# A nanobody against an MpsC domain protein

A glutamate stood out on one strand of this target, its negative charge close to an arginine, with a methionine-bearing helix nearby. The target was the Na+-translocating membrane potential-generating system MpsC domain-containing protein from Peptoniphilus, possibly a single domain of it, and the binder was a nanobody. All structures and outcomes here were computed, and no affinity was measured.

Target sequence: MNSIIKKEEIKAREISDELMYYFFSENIHTFSIYVTFYEDHFIISARGKTKTPPKSVDDLMFIMNSKRMSEVEDYYDGILGFGHTGSDYNILGTLIDEASVTFEDEILNFVIRRNF

Starting nanobody: QVQLVESGGGSVQAGGSLRLSCAASGQALSTLAGGWFRQAPGKEREGVAALSARLDVTYYADSVKGRFTVSLDNAKNTVYLQMNSLKPEDTALYYCAASDRKAVSFSGLRGYDYWGQGTQVTVSA

Backbone model:
């Protein structure tokens, strides 16, 4: 359990960095990222203030729907910002199990789940 | 391979209540995102309420907040829509929908691949 939690803390940081990168890429500079660890998964809720939903949300949703690939997850460990020359969000789908997106009251909200 | 069957629709006076049911077969609803949509004559289909147990998320359209409640019964593999304080503008054909995609938009129609046939709700003044 301890080694699994430490590994998953790294993944939570990687996912949070990707979400922060997304917000900045859309000129969203008011946001929060809220992370909760449970016994066998964690949830990240990321909320950004914007007047209208960015069109790029569809591209992010497509990426998040890509298959989680546990065989390559550890390759990216500790490499913050490694794939961000351009609009590269492809690591996010390999790290997560489920996500939802909601836009309401000028808040873009992502909820993300990763199982250990 | 998910099949969805709605029931519980009918006619009711304004201020009344109805509970819609959506029984699923083929896959457990606890592993899906599930929701309710509606379409009034001559209008576009719109989202009403949705949930994901795995994400611990519920969503309600602004027009129904505080009046409608979505819930899941895992033992019966059934999602419910409890509709209270019904208004004539709630009159519509109500659809149950589900998604087995990793990522889904709760405020939009995209990503829901499984749909029921619909159940009519009519609210008279």
């Amino acid at each position: 359990m301890n080694s699994i939690i430490k590994k998953e803390e790294i993944k939570a940081r990687e996912i949070s960095d990707e979400l922060m990168y997304y917000f900045f890429s859309e000129n969203i500079h008011t946001f929060s990222i809220y992370v909760t660890f449970y016994e066998d998964h964690f949830i990240i809720s990321a909320r950004g203030k914007t007047k209208t939903p960015p069109k790029s949300v569809d591209d992010l949703m497509f990426i998040m729907n890509s298959k989680r690939m546990s065989e390559v997850e550890d390759y990216y460990d500790g490499i913050l910002g490694f794939g961000h020359t351009g609009s590269d969000y492809n690591i996010l789908g390999t790290l997560i199990d489920e996500a939802s997106v909601t836009f309401e009251d000028e808040i873009l909200n992502f909820v993300i789940r990763r199982n250990f | 391979q998910v099949q969805l069957v709605e029931s519980g629709g009918g006619s009711v006076q304004a201020g009344g209540s109805l509970r819609l049911s959506c029984a699923a077969s083929g896959q457990a609803l606890s592993t899906l995102a599930g929701g309710w949509f509606r379409q009034a004559p001559g209008k576009e289909r719109e989202g009403v309420a949705a949930l994901s147990a795995r994400l611990d998320v519920t969503y309600y359209a602004d027009s129904v907040k505080g009046r409608f409640t979505v819930s899941l019964d895992n033992a019966k593999n059934t999602v419910y829509l409890q509709m209270n304080s019904l208004k004539p503008e709630d009159t519509a054909l109500y659809y149950c929908a589900a998604s087995d995609r990793k990522a889904v938009s709760f405020s939009g129609l995209r990503g829901y691949d499984y749909w029921g046939q619909g159940t009519q709700v009519t609210v008279s003044a």

Residues are numbered sequentially along each chain, without an antibody numbering scheme. In the starting model, the binder's CDR2 loop covered the target's Glu98 and Val111, while CDR3 ran along the strand from Ala99 to Val101 and reached the helix at Met61 and Asn65. Each step mutated the binder's running best.

## Step 1: Asp100→Ser and Phe106→Leu

In CDR3, Asp100 had no lasting target contact, while Phe106 rested against the target's Ser100 and formed a backbone hydrogen bond with Val101. In terms of binding the target, the pair presumably made the binder superior to the running best, and both mutations were kept.

Leu106 retained those contacts and added the target's Thr102; the new serine made none. Leucine may have suited the strand better, but neither mutation was tested alone.

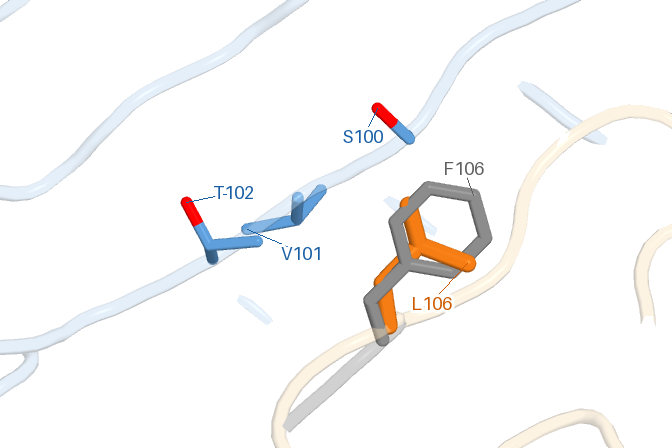
Phe106→Leu beside target Ser100, Val101 and Thr102, with the old side chain gray, the new one orange and target residues blue. Only one of the repeated predictions is pictured each time, with dashes for its possible hydrogen bonds; the text counts only contacts that most of the models share.

## Step 2: Leu55→Glu and Ser107→Arg

Leu55 in CDR2 lay across the target's Glu98, Ala99, Ser100, Val111 and Arg113. Ser107 in CDR3 touched target Thr102 and hydrogen-bonded to the backbone of Phe103. The predicted interaction between the target and this variant suffered badly.

No reliable pose emerged. A carboxylate on a partly nonpolar patch beside Glu98 was a plausible cause, although the bulky arginine could also have contributed.

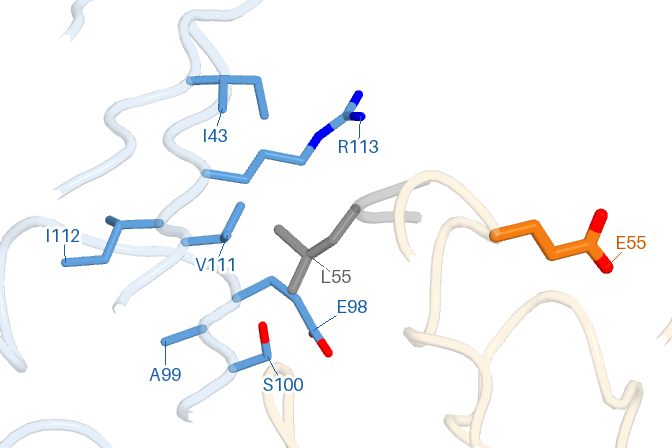
Leu55→Glu, overlaid on the earlier pose, near target Glu98, Val111 and Arg113.

## Step 3: Arg54→Leu

Arg54 in CDR2 leaned on the target's Glu98 and formed a salt bridge with it, while its backbone hydrogen-bonded to Arg113. As a result of Arg54→Leu, predicted affinity was neither gained nor lost, and arginine stayed.

Leucine kept only the packing against Glu98. The salt bridge was apparently worth little, perhaps because the target's Arg113 was near enough to offset it.

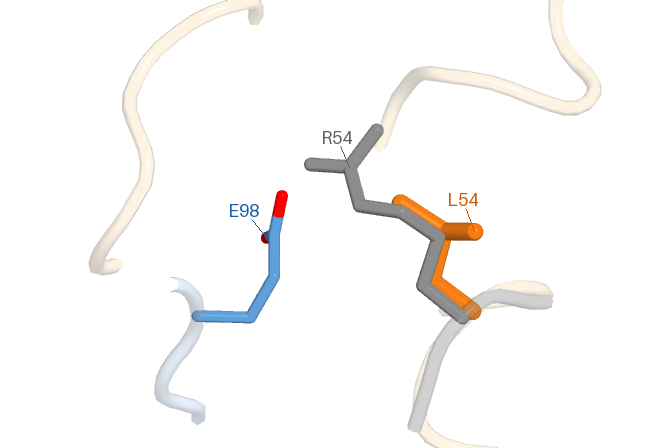
Arg54→Leu beside target Glu98.

## Step 4: Ser52→Pro

Ser52 in CDR2 only grazed the target's Glu98. Its replacement with proline hurt predicted binding.

Proline grazed the same residue, so the contacts did not explain the loss. Its rigid ring may have disturbed the loop's shape.

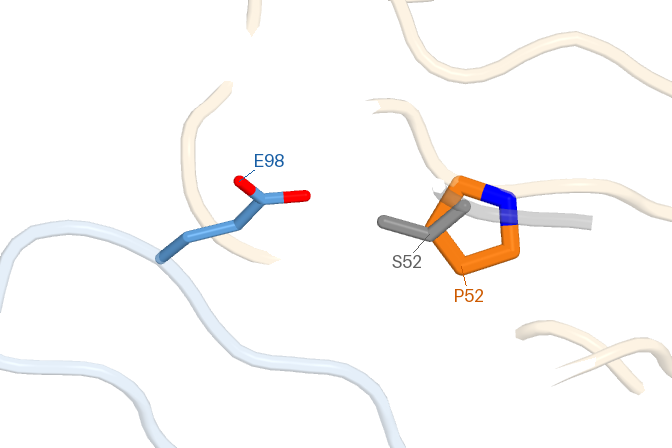
Ser52→Pro near target Glu98.

## Step 5: Tyr59→Leu

Tyr59, at the end of CDR2, rested against the target's Thr102. The Tyr59→Leu variant lost much of its predicted affinity.

The model could not place it with confidence. A shorter, branched side chain probably could not replace the broad aromatic ring against this strand.

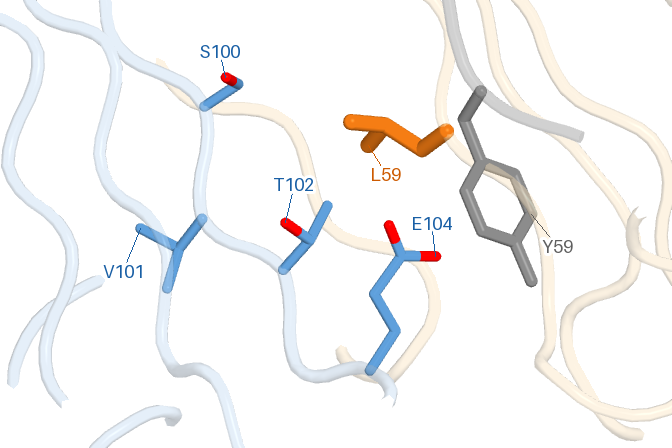
Tyr59→Leu near target Thr102 and Glu104.

## Step 6: Ala103→Phe

Ala103 in CDR3 nestled against the target's Met64 and Ala99, and its backbone hydrogen-bonded to Asn65. With phenylalanine there, the prediction was a far worse binder.

No dependable complex was found. The gap between helix and strand probably had room for a methyl group but not a ring.

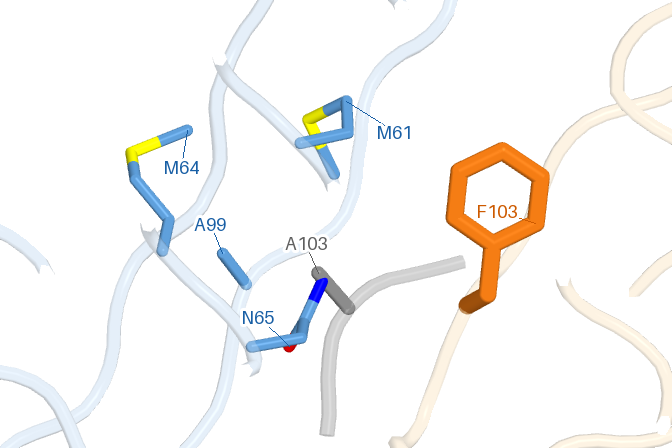
Ala103→Phe among target Met61, Met64, Asn65 and Ala99.

## Step 7: Arg101→Gly and Ser105→His

In CDR3, Arg101 brushed the target's Asn65, and Ser105 brushed Met61 and Val101. In terms of binding, these mutations presumably left the binder inferior to the running best.

Yet His105 packed against both target residues and hydrogen-bonded to the Val101 backbone, while Gly101 still skimmed Asn65. The added contacts did not account for the decline. Glycine may have loosened the loop, or histidine may have been too polar.

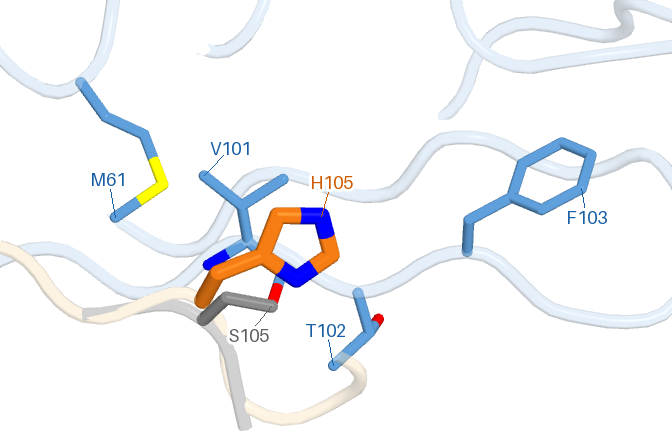
Ser105→His beside target Met61 and Val101.

## Step 8: Ser105→Leu

This time Ser105, with its faint contacts to target Met61 and Val101, was changed alone. The modelled interaction benefited, and the variant became the running best.

Leu105 settled against Val101, and the binder's framework Lys65 gained packing against target Glu104. A nonpolar side chain likely suited the valine better than a small hydroxyl had.

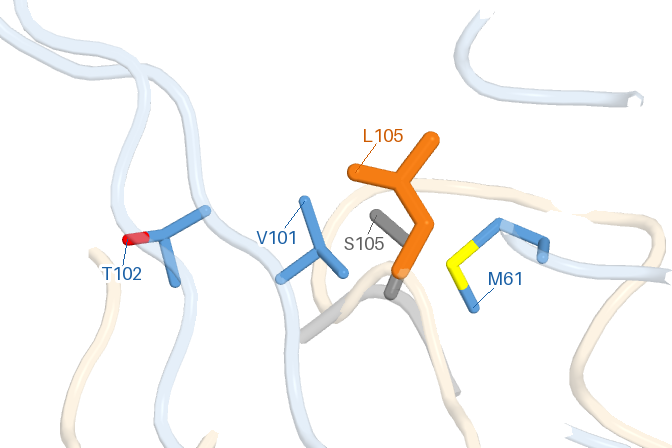
Ser105→Leu beside target Met61, Val101 and Thr102.

## Step 9: Lys102→Met

Lys102 in CDR3 lay along the target's Met64, Asn65, Ile96 and Asp97 and hydrogen-bonded to the backbones of Ser66, Gly93 and Ile96. Its own backbone bonded to Asn65 and Ala99. As a result of Lys102→Met, much of the predicted affinity was lost.

The pose became uncertain. Methionine has a similar shape but no ammonium group, which suggested that the bonds to the target's backbone carbonyls anchored the loop.

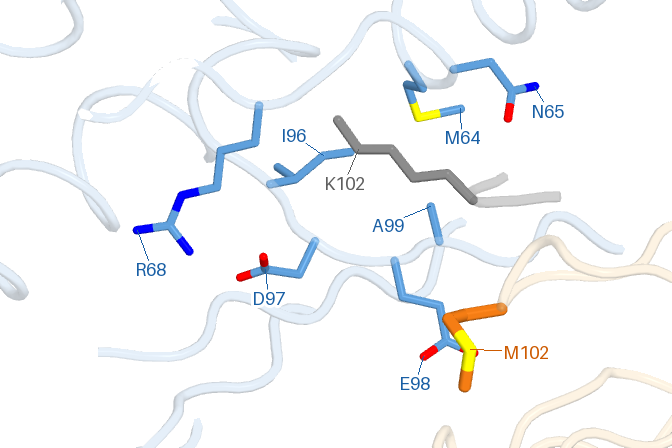
Lys102→Met, overlaid on the earlier pose, near target Asn65, Ile96 and Asp97.

## Step 10: Arg54→Glu

The binder's Arg54 still paired with target Glu98 and sat near the like charge of Arg113. Reversing its charge severely hurt predicted binding.

No convincing pose remained. Since neutral leucine had been tolerated, repulsion from Glu98 was a likelier cause than the missing salt bridge.

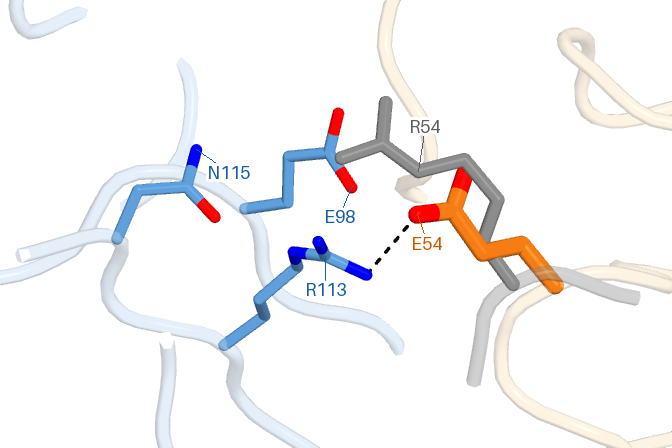
Arg54→Glu near target Glu98 and Arg113.

## Step 11: Leu105→Phe and Gly111→Ser

In CDR3, Leu105 touched the target's Val101, and Gly111 had no persistent contact. The double variant gained predicted affinity, and both mutations were carried forward.

Phe105 spread across the target's Val57, Met61, Val101, Thr102 and Phe103, while Ser111 just reached Met61. The binder's Lys102 and Leu106 each gave up a little packing. The ring bridging helix and strand was the likelier source of the gain, though it was not isolated.

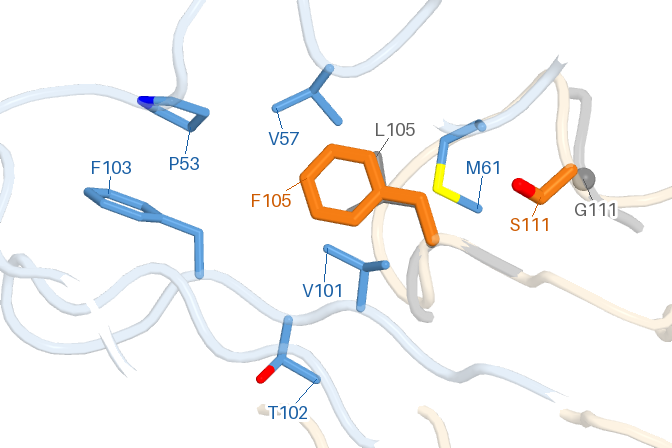
Leu105→Phe and Gly111→Ser near target Val57, Met61, Val101 and Phe103.

## Step 12: Ala103→Leu and Phe105→Leu

Ala103 sat against the target's Met64 and Asn65, and Phe105 covered the patch from Val57 to Phe103. Leucine at both positions gave a much worse binder in the prediction.

Leu103 reached further, to target Ile96, Glu98 and Ala99, but the binder's Lys102 lost its hydrogen bond to Ile96. Leu105 touched only target Val57, Asp58 and Val101. Crowding of the lysine and loss of the ring could both have mattered.

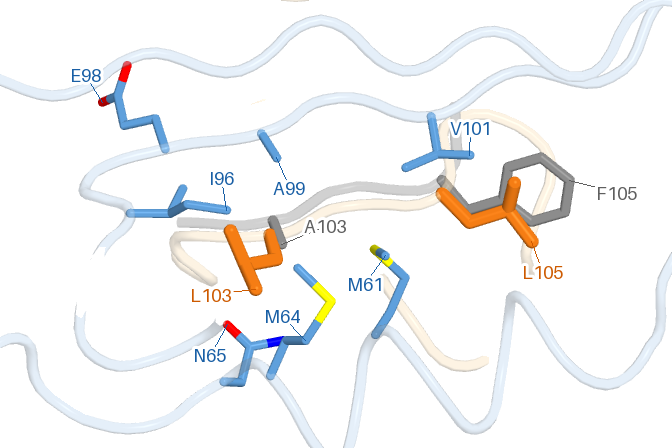
Ala103→Leu and Phe105→Leu near target Met61, Met64, Ile96 and Val101.

## Step 13: Leu55→Tyr and Tyr59→Arg

Leu55 still covered the target's patch around Val111, and Tyr59 now rested against target Glu104. In terms of binding, this CDR2 pair presumably made the binder far inferior to the running best.

It had no trustworthy pose, despite the chance for arginine to pair with Glu104. Tyrosine may have been too large at 55, or the ring at 59 may again have been missed.

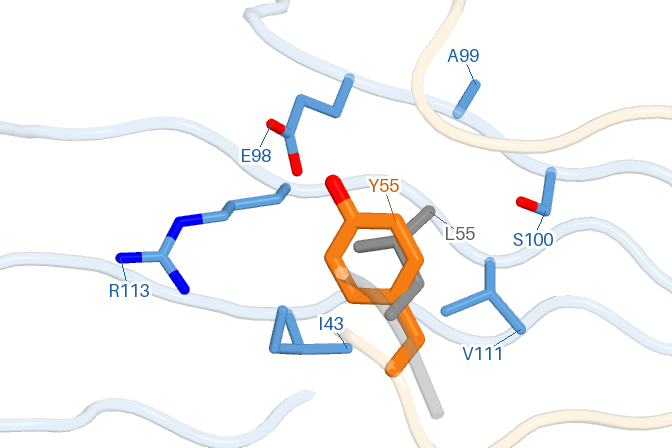
Leu55→Tyr, overlaid on the earlier pose, near target Glu98, Val111 and Arg113.

## Step 14: Ala103→Gln and Ser111→Tyr

The binder's Ala103 contacted target Met64 and Asn65, while its Ser111 lightly touched Met61. The computed interaction with this variant suffered heavily.

The binder could not be positioned reliably. The result fitted a size limit at 103, although the added tyrosine prevented a clean attribution.

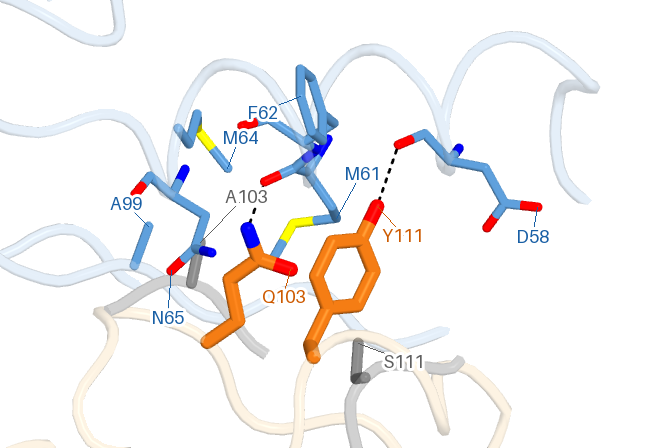
Ala103→Gln and Ser111→Tyr near target Met61, Met64 and Asn65.

## Step 15: Arg54→Tyr and Lys102→Arg

Arg54 held its salt bridge to target Glu98, and Lys102 its bonds to the backbones of target Ser66, Gly93 and Ile96. As a result of the two mutations, predicted affinity fell steeply.

Again no pose was secure. Arginine kept the charge at 102, but its wide, flat tip may not have fitted among the carbonyls. Tyr54 could have shared the blame.

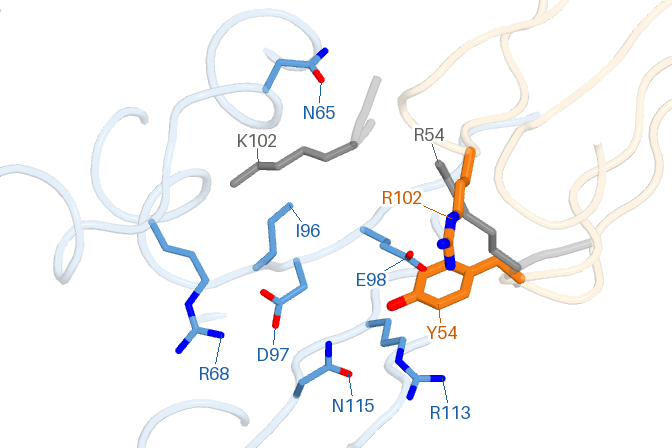
Lys102→Arg and Arg54→Tyr, overlaid on the earlier pose, near target Asn65, Ile96 and Glu98.

## Step 16: Arg110→Lys

Arg110 in CDR3 formed a salt bridge with Asp58 on the target's helix. Exchanging it for lysine helped predicted binding, and the mutation was kept.

Lys110 preserved the bridge, and the binder's Tyr59 regained contact with target Thr102. The complex may have settled slightly differently, but the contacts gave no clear reason.

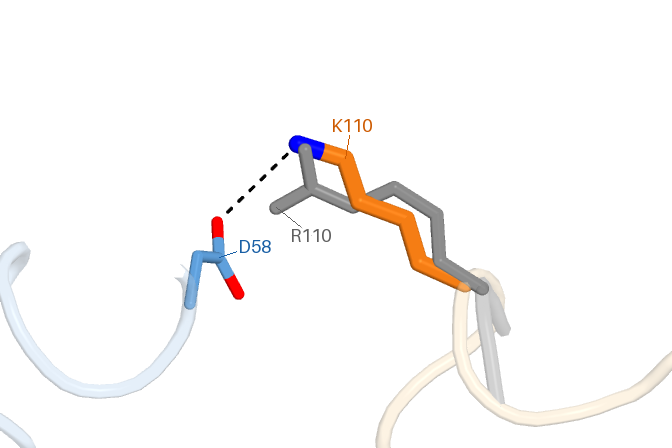
Arg110→Lys beside target Asp58.

## What the target wanted

The best design came from step 16 and carried Asp100→Ser, Ser105→Phe, Phe106→Leu, Arg110→Lys and Gly111→Ser. Its interface was modelled with confidence, and it was predicted to bind far better than the start.

Final nanobody: QVQLVESGGGSVQAGGSLRLSCAASGQALSTLAGGWFRQAPGKEREGVAALSARLDVTYYADSVKGRFTVSLDNAKNTVYLQMNSLKPEDTALYYCAASSRKAVFLSGLKSYDYWGQGTQVTVSA

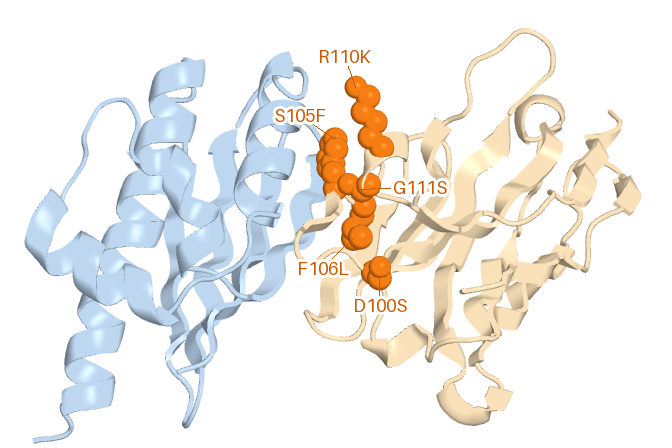
The final complex, with the target pale blue, the binder pale orange and side chains that differ from the start as orange spheres.

The predictions favored a CDR3 that paired its backbone with the target's Ala99 and Val101. Along that loop they favored lysine at 102 for the backbone carbonyls, a small alanine at 103, and a large nonpolar residue at 105, with phenylalanine in the best design. Leucine served at 106, and lysine outdid arginine at 110, opposite target Asp58.

In CDR2, the predictions favored keeping Leu55 and Tyr59, although Leu55 was only ever changed alongside another residue. Position 54 accepted arginine or leucine. The changes to avoid were a negative charge facing target Glu98, proline at binder position 52, extra bulk at 103 and any tested replacement of Lys102.